# Side-chain replacements in a nanobody against an excisionase-family protein

The target is an excisionase-family DNA binding domain-containing protein from Aurantimonadaceae: MRSESVSRGALTVDEFCAWASIGRSKFYNEVNAGRLLVRKLGRKSVVTMTDAQAWLDSLPVLETREAA

The starting binder is a 123-residue nanobody (VHH): DVQLVESGGGLVQPGGSLRLSCAASGFTDSIHIESWFRQAPGKEREFIGAIEIEDGKTYYADSEKGRFTISRDNSKNTLYLQMNSLRPEDTAVYYCAALAPDDEDPGLLRMYWGQGTLVTVSS

In silico complex, binder last:
């Protein structure tokens, strides 16, 4: 099985949320924080697959310690 | 210069209704998505709902079940939040936000925020 099935260069907001398994709240929070890039495609808002993958690769691990 | 200004907040009794407004100005290109958030004292900012400007479709947080309605008057460039059956736990600062083109990177969208309007639900 090869990765040739990549049929989409960009995701709409709903498609990205489904793909990333996140809700709309998390989506807007990630955009606000600057961690997720959203692009204009005419009147549409899209996340390119490159930006989607970069966002996924940048997710923090759970082992972050908190200072008291 | 870009500006989002919320208004309509205030003190309301439990079970009451309130309509918030958010006037947008200074955007040189079209806003793509407008949304409402709220932040109660000591809590994280919480998404309420959004409207996509092109087609008027609305989206609400899963926790929001029919008490709040988002609408927009495109001729006035104004977003609304109609809140019904208000409860004390709805007390929060309510924020308007817009996803709109960045002027430094054509094709990139960024978040713009208003200053917020306080809603207090108390008997």
């Amino acid at each position: 099985m090869r990765s040739e099935s990549v049929s989409r260069g960009a995701l709409t907001v709903d498609e990205f949320c489904a793909w990333a398994s996140i809700g709309r709240s998390k989506f807007y929070n990630e955009v606000n924080a600057g961690r997720l890039l959203v692009r204009k495609l005419g009147r549409k808002s899209v996340v390119t697959m490159t930006d989607a993958q970069a966002w996924l690769d940048s997710l923090p691990v759970l082992e972050t310690r908190e200072a008291a | 210069d870009v500006q989002l200004v919320e208004s309509g907040g205030g003190l309301v009794q439990p079970g009451g209704s309130l309509r918030l407004s958010c006037a947008a100005s200074g955007f040189t290109d079209s806003i793509h998505i407008e949304s409402w958030f709220r932040q109660a004292p000591g809590k994280e900012r919480e998404f309420i709902g959004a409207i996509e400007i092109e087609d008027g479709k609305t989206y609400y947080a899963d926790s929001e079940k029919g008490r709040f309605t988002i609408s927009r008057d495109n001729s006035k460039n104004t977003l609304y939040l109609q809140m019904n059956s208000l409860r004390p736990e709805d007390t929060a600062v309510y924020y308007c936000a817009a996803l709109a083109p960045d002027d430094e990177d054509p094709g990139l969208l960024r978040m713009y925020w208003g200053q917020g309007t306080l809603v207090t639900v108390s008997s």

The site combines a helical face of the target (V13, D14, R24, S25, Y28, V31, N32) with a basic stretch of strands and loops running from L37 to S45. The binder's framework and CDR2 cover the helical face, CDR3 pairs with the backbone of target V38 and K40, and CDR1 lies against target K40 and R43 to S45. Numbering is sequential along each chain and follows no antibody scheme.

All structures and binding effects here are computed predictions, not measurements. Each design is built on, and compared with, the incumbent, meaning the best design so far.

## 1. L99N and M111F

Introduced into the starting binder, L99N and M111F produce a large loss in predicted binding. In CDR3, M111 rests against target V31 and N32, while L99 grazes target V31, V38 and S45. The variant has no reliable modeled pose. A polar amide near the valines, or a rigid ring replacing flexible methionine, could each fit poorly.

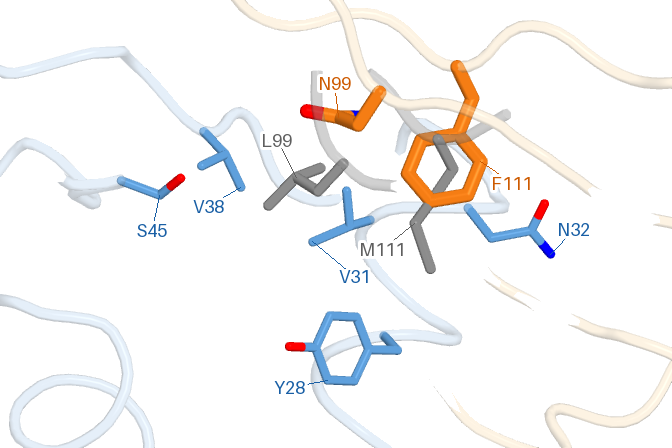
M111F and L99N with target Y28, V31, N32, V38 and S45, showing old side chains in gray, new ones in orange and target residues in blue. Throughout, dashed lines are the polar contacts of just the one model drawn; some don't hold up in repeat predictions, and the text doesn't count them.

## 2. E54A, L108K and L109H

E54A with L108K and L109H is flagged as probably looser than the incumbent. Originally, binder E54 meets target R43, L108 meets target L37, and L109 nestles among target V38, R39, K40 and S45. The new contacts cannot be assigned with confidence. Removing an acid and adding lysine beside this basic stretch may be unfavorable, as may losing the leucine packing.

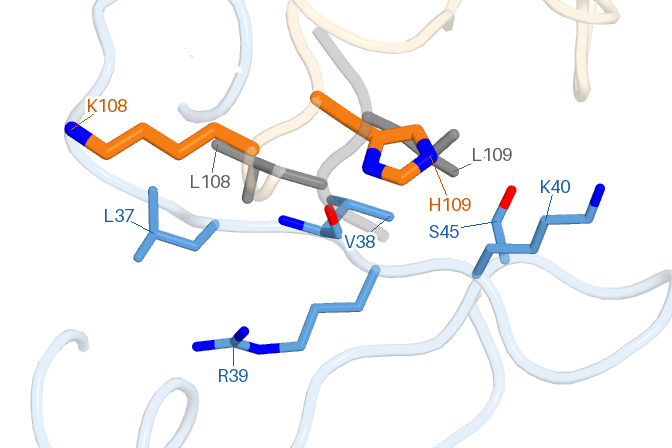
L109H and L108K beside target L37, V38, R39, K40 and S45.

## 3. H32Y and L99H

If H32Y and L99H are engineered into this binder, the target is expected to find it a far looser partner. H32 in CDR1 lies against target K40, R43 and K44, hydrogen-bonding to S45 and to the backbone of R43 and K44. No dependable pose emerges, so crowding by tyrosine, or by histidine at the lightly engaged position 99, is only a possible cause.

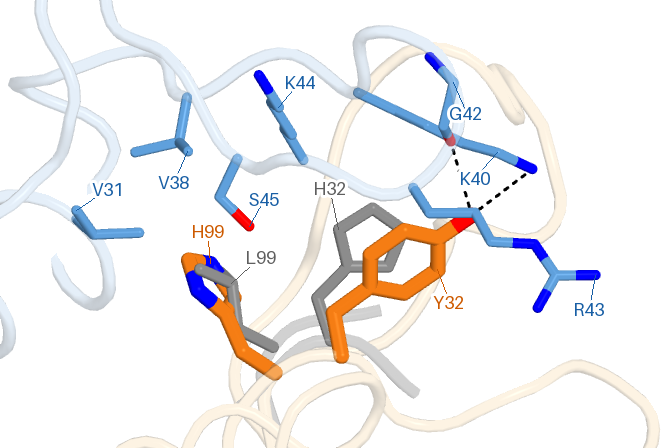
H32Y and L99H with target V31, V38, K40 and G42 to S45.

## 4. D29W, H32W and I33V

The replacement set D29W, H32W and I33V is predicted to underperform the incumbent by a wide margin. It removes the acid that forms a salt bridge with target K40, puts a bulky indole in place of the hydrogen-bonding histidine, and shortens a side chain touching target Y28. The resulting complex is too uncertain to show which CDR1 change matters most.

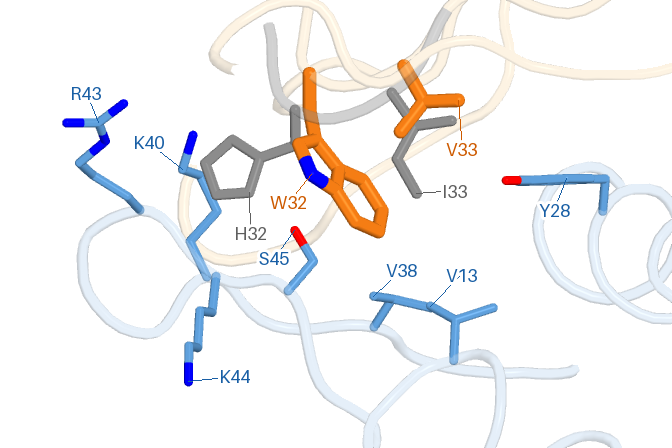
H32W and I33V with target V13, Y28, V38, K40 and R43 to S45.

## 5. S30D, E54S and Y59S

With S30D, E54S and Y59S, predicted binding goes up, and this design becomes the incumbent. In CDR2, Y59 hydrogen-bonds to target D14 and leans on D14 and R24, whereas serine only brushes R24. Meanwhile, binder K57 gains a salt bridge to target D14, which may compensate. Binder position 54 still meets target R43, and position 30 makes no lasting contact in either form. No single replacement can be credited.

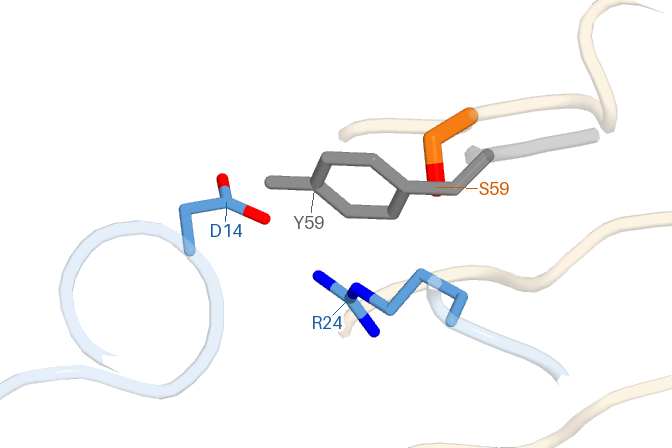
Y59S beside target D14 and R24.

## 6. L109Y and M111T

All told, the L109Y and M111T variant is predicted to bind much more weakly. Binder L109 combines side-chain packing with a backbone hydrogen bond to target V38, and M111 spans target Y28, V31 and N32. The variant cannot be placed reliably. Tyrosine may be too large for the first site, and threonine too short for the second.

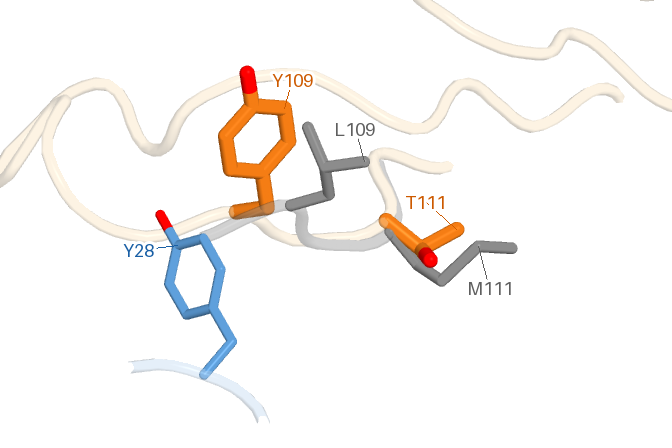
L109Y and M111T near target Y28, with the old binder laid onto the new pose.

## 7. I33R and L109K

Introduced into the incumbent, I33R and L109K produce a steep loss in computed binding. Binder I33 lightly touches target V13, R24, Y28 and S45, while L109 sits against target R39 and K40. The new arrangement is uncertain, but both replacements bring positive charge to positions facing basic residues, making repulsion plausible.

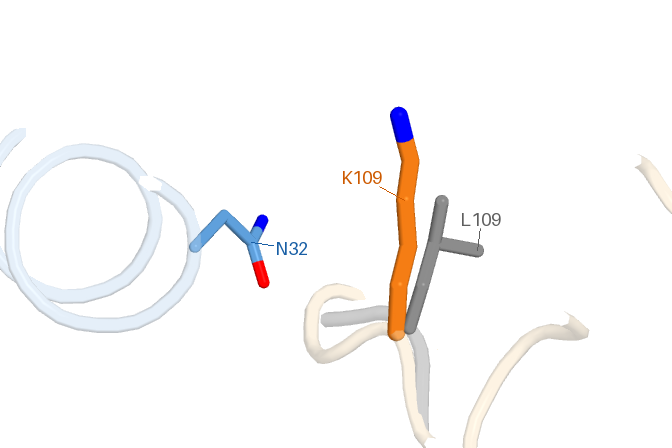
L109K near target N32, with the old binder superimposed on the new pose.

## 8. I33H and S59Y

I33H with S59Y registers as probably tighter than the incumbent, and both are carried forward. Where isoleucine makes only glancing contact, binder H33 settles against target V13 and Y28 and hydrogen-bonds to R24 and Y28. The restored Y59 lies against target D14 and R24 and hydrogen-bonds to both. Rings bearing polar groups appear to suit this partly charged face, although their separate contributions are unresolved.

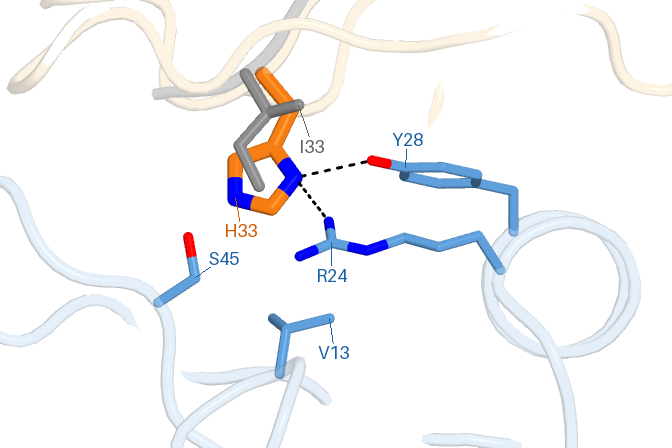
I33H among target V13, R24, Y28 and S45.

## 9. H32Y, G107A and L109I

If the binder carries H32Y, G107A and L109I, the target is predicted to find it a looser partner. Binder Y32 keeps histidine's packing partners but exchanges the hydrogen bond to target S45 for one to the G42 backbone. A107 and I109 preserve the CDR3 backbone pairing. Elsewhere, binder L99 gains contact with target F27 and Y28, while M111 loses target V31. The changes at S45 or V31 may outweigh the gains.

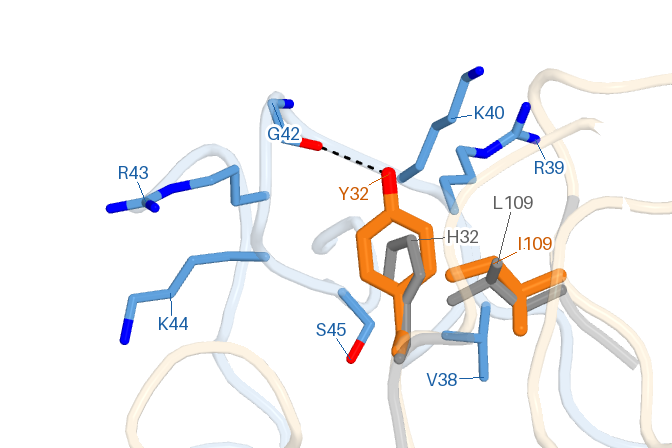
H32Y and L109I with target V38 to K40 and G42 to S45.

## 10. H32N, L108V and R110Y

The set H32N, L108V and R110Y falls far short of the incumbent in predicted binding. Asparagine hydrogen-bonds to target K40, S45 and the R43 and K44 backbone, yet lacks histidine's packing. Binder position 108 shifts from target R39 to L37, position 110 loses a faint contact with target V31, and D30 gains a backbone hydrogen bond to target K40. Added hydrogen bonds may be a poor substitute for the ring's fit.

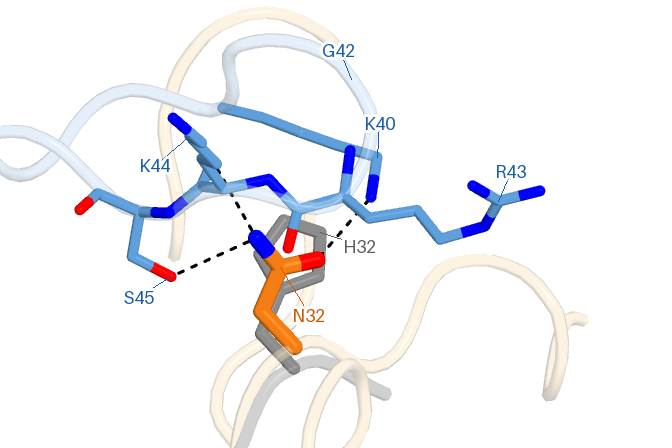
H32N beside target K40 and G42 to S45.

## 11. E52D and D102S

With E52D and D102S, modeled binding rises, making this design the incumbent. Shortening binder E52 in CDR2 removes its salt bridge to target R24, and position 102 in CDR3 has no persistent target contact before or after. The only gain is between binder L108 and target L37. These contacts do not readily explain the improvement.

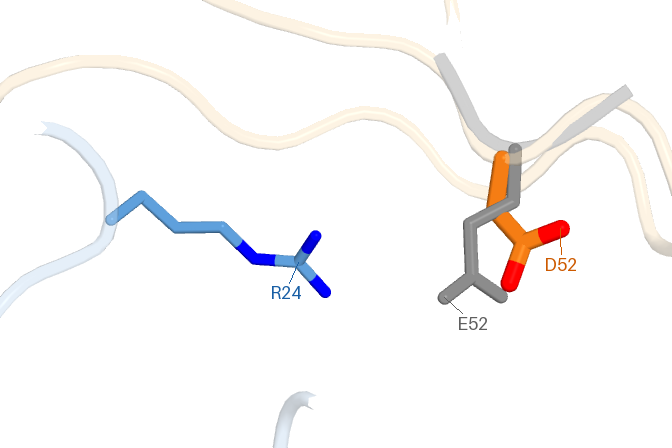
E52D beside target R24.

## 12. H33F and L108I

Overall, the H33F and L108I variant is expected to bind far more weakly. Phenylalanine touches target V13 and R24 but cannot reproduce histidine's hydrogen bonds to R24 and Y28. Binder I108 retains target R39 but loses L37, and the salt bridge from binder K57 to target D14 disappears. This suggests that a ring alone is insufficient at position 33, though L108I may share responsibility.

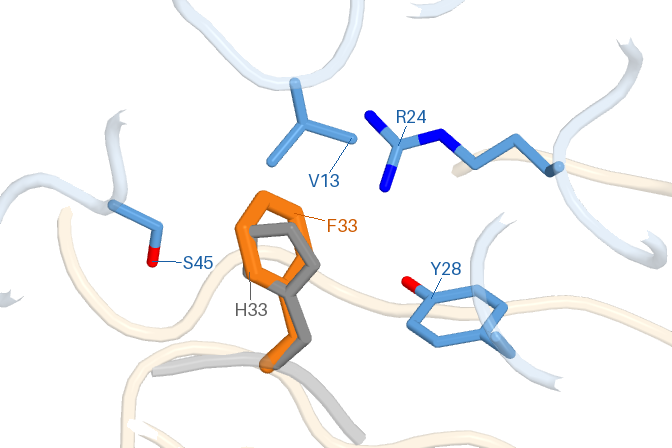
H33F among target V13, R24, Y28 and S45.

## 13. H32F, H33I and I53L

Placed in the incumbent, H32F, H33I and I53L cause a large drop in predicted binding. Binder F32 still lies against target K40, R43 and K44, and I33 against target Y28, but the histidines' hydrogen bonds vanish. Position 53 loses a marginal contact with target R43, while binder K57 and P101 disengage from target D14 and K40, respectively. Nonpolar packing alone seems inadequate in this part of CDR1.

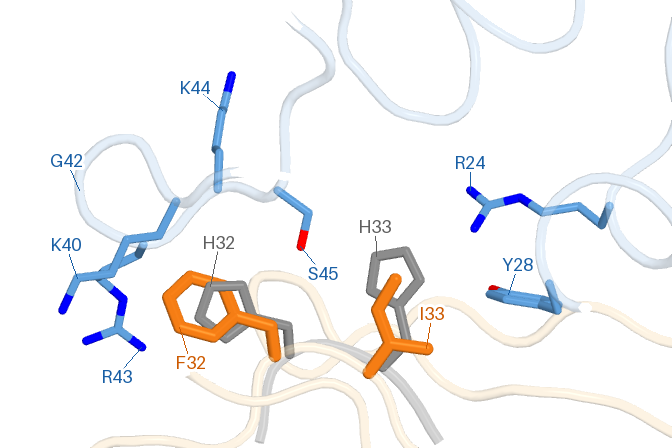
H32F and H33I with target R24, Y28, K40 and G42 to S45.

## 14. H33Q and M111Q

H33Q with M111Q is flagged by the prediction as much looser than the incumbent. Binder H33 hydrogen-bonds to target R24 and Y28, and M111 covers target Y28, V31 and N32. The glutamine variant yields no trustworthy pose. Flexible amides may reproduce neither the shape of the ring nor the nonpolar surface of methionine.

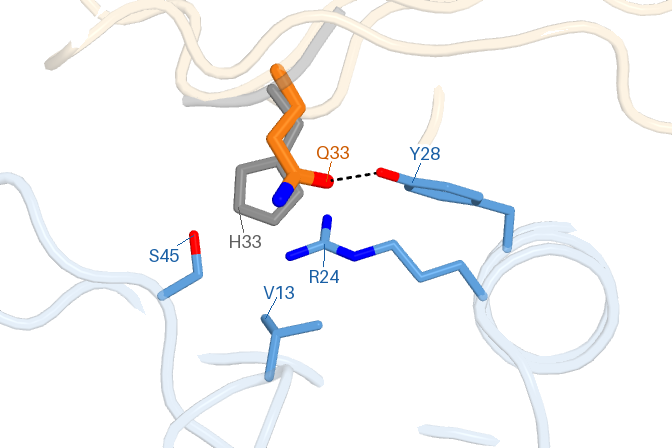
H33Q with target V13, R24, Y28 and S45.

## 15. H32N and P101Y

If H32N and P101Y are built in, the target is expected to find the binder a far weaker partner. Asparagine again trades packing for hydrogen bonds around target K40 and R43 to S45. Binder Y101 touches target K40 as proline does, but D29 loses its salt bridge to that lysine. The parallel with design 10 points to the value of the histidine ring without isolating it.

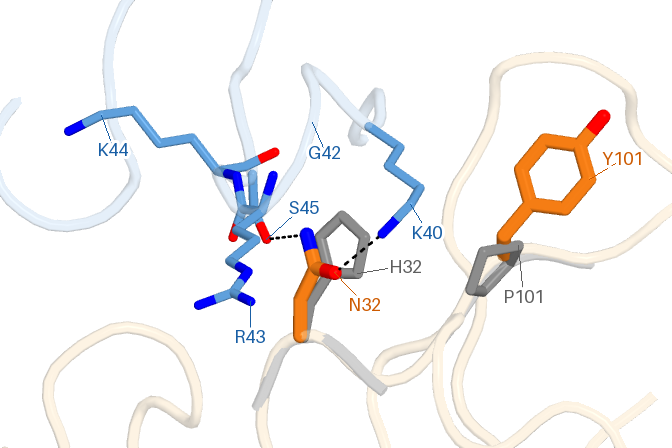
H32N and P101Y beside target K40 and G42 to S45.

## 16. H33R, S54Y and L99D

The set H33R, S54Y and L99D is computed to underperform the incumbent greatly. Beforehand, binder H33 bonds to target R24 and Y28, S54 skims target R43, and L99 skims target F27, V31 and S45. The new pose is unreliable. Arginine near R24 and an acid beside nonpolar residues are both plausible liabilities.

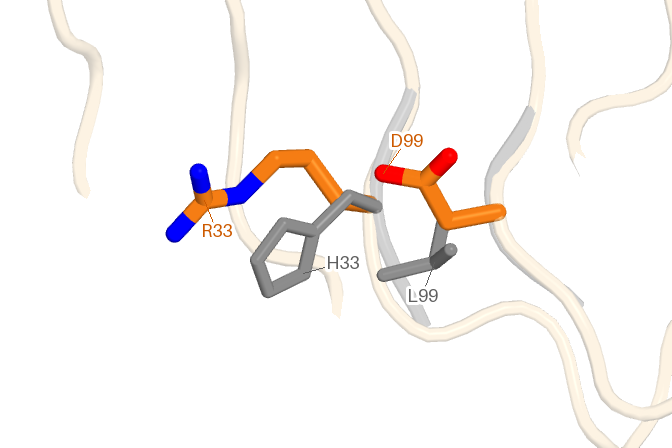
H33R and L99D, with the old binder laid onto the new pose and no target residue close enough to draw.

## The final design and what the target wants

The best design overall is design 11: DVQLVESGGGLVQPGGSLRLSCAASGFTDDIHHESWFRQAPGKEREFIGAIDISDGKTYYADSEKGRFTISRDNSKNTLYLQMNSLRPEDTAVYYCAALAPSDEDPGLLRMYWGQGTLVTVSS

It carries S30D, I33H, E52D, E54S and D102S, with position 59 returned to tyrosine. Its interface is modeled with confidence, and its predicted binding is far better than that of the starting nanobody.

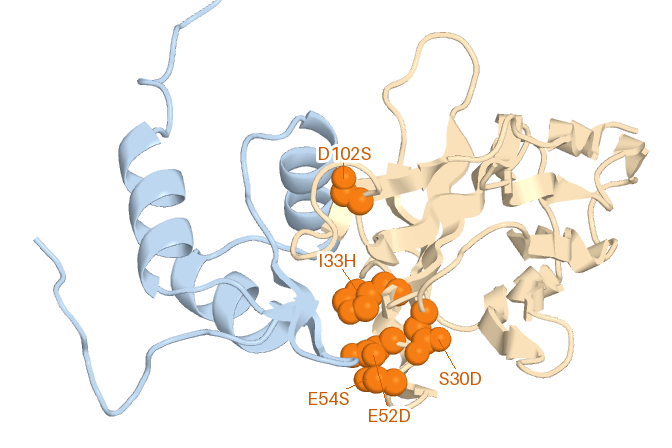
The final complex, with the target pale blue, the binder pale orange and side chains that differ from the start as orange spheres.

Because every design combines replacements, preferences at single positions are inferences. The predictions favor histidine at binder positions 32 and 33, where a compact polar ring can both pack and hydrogen-bond. H32 engages target K40 and R43 to S45, and H33 engages target V13, R24 and Y28.

In CDR3, they favor nonpolar L108, L109 and M111, leucine at the lightly engaged position 99, and backbone pairing of G107 and L109 with target K40 and V38. Around this core, binder D29 pairs with target K40, K57 with target D14, and Y59 bonds to target D14 and R24, although one improved design lacks that tyrosine. Binder F37, F47 and A50 surround target Y28, and W113 bonds to target N32, but these positions are never varied.

The predictions disfavor new positive charge facing the target's basic residues, polar or bulky replacements at the nonpolar CDR3 positions, and histidine replacements that preserve only packing or only hydrogen bonding.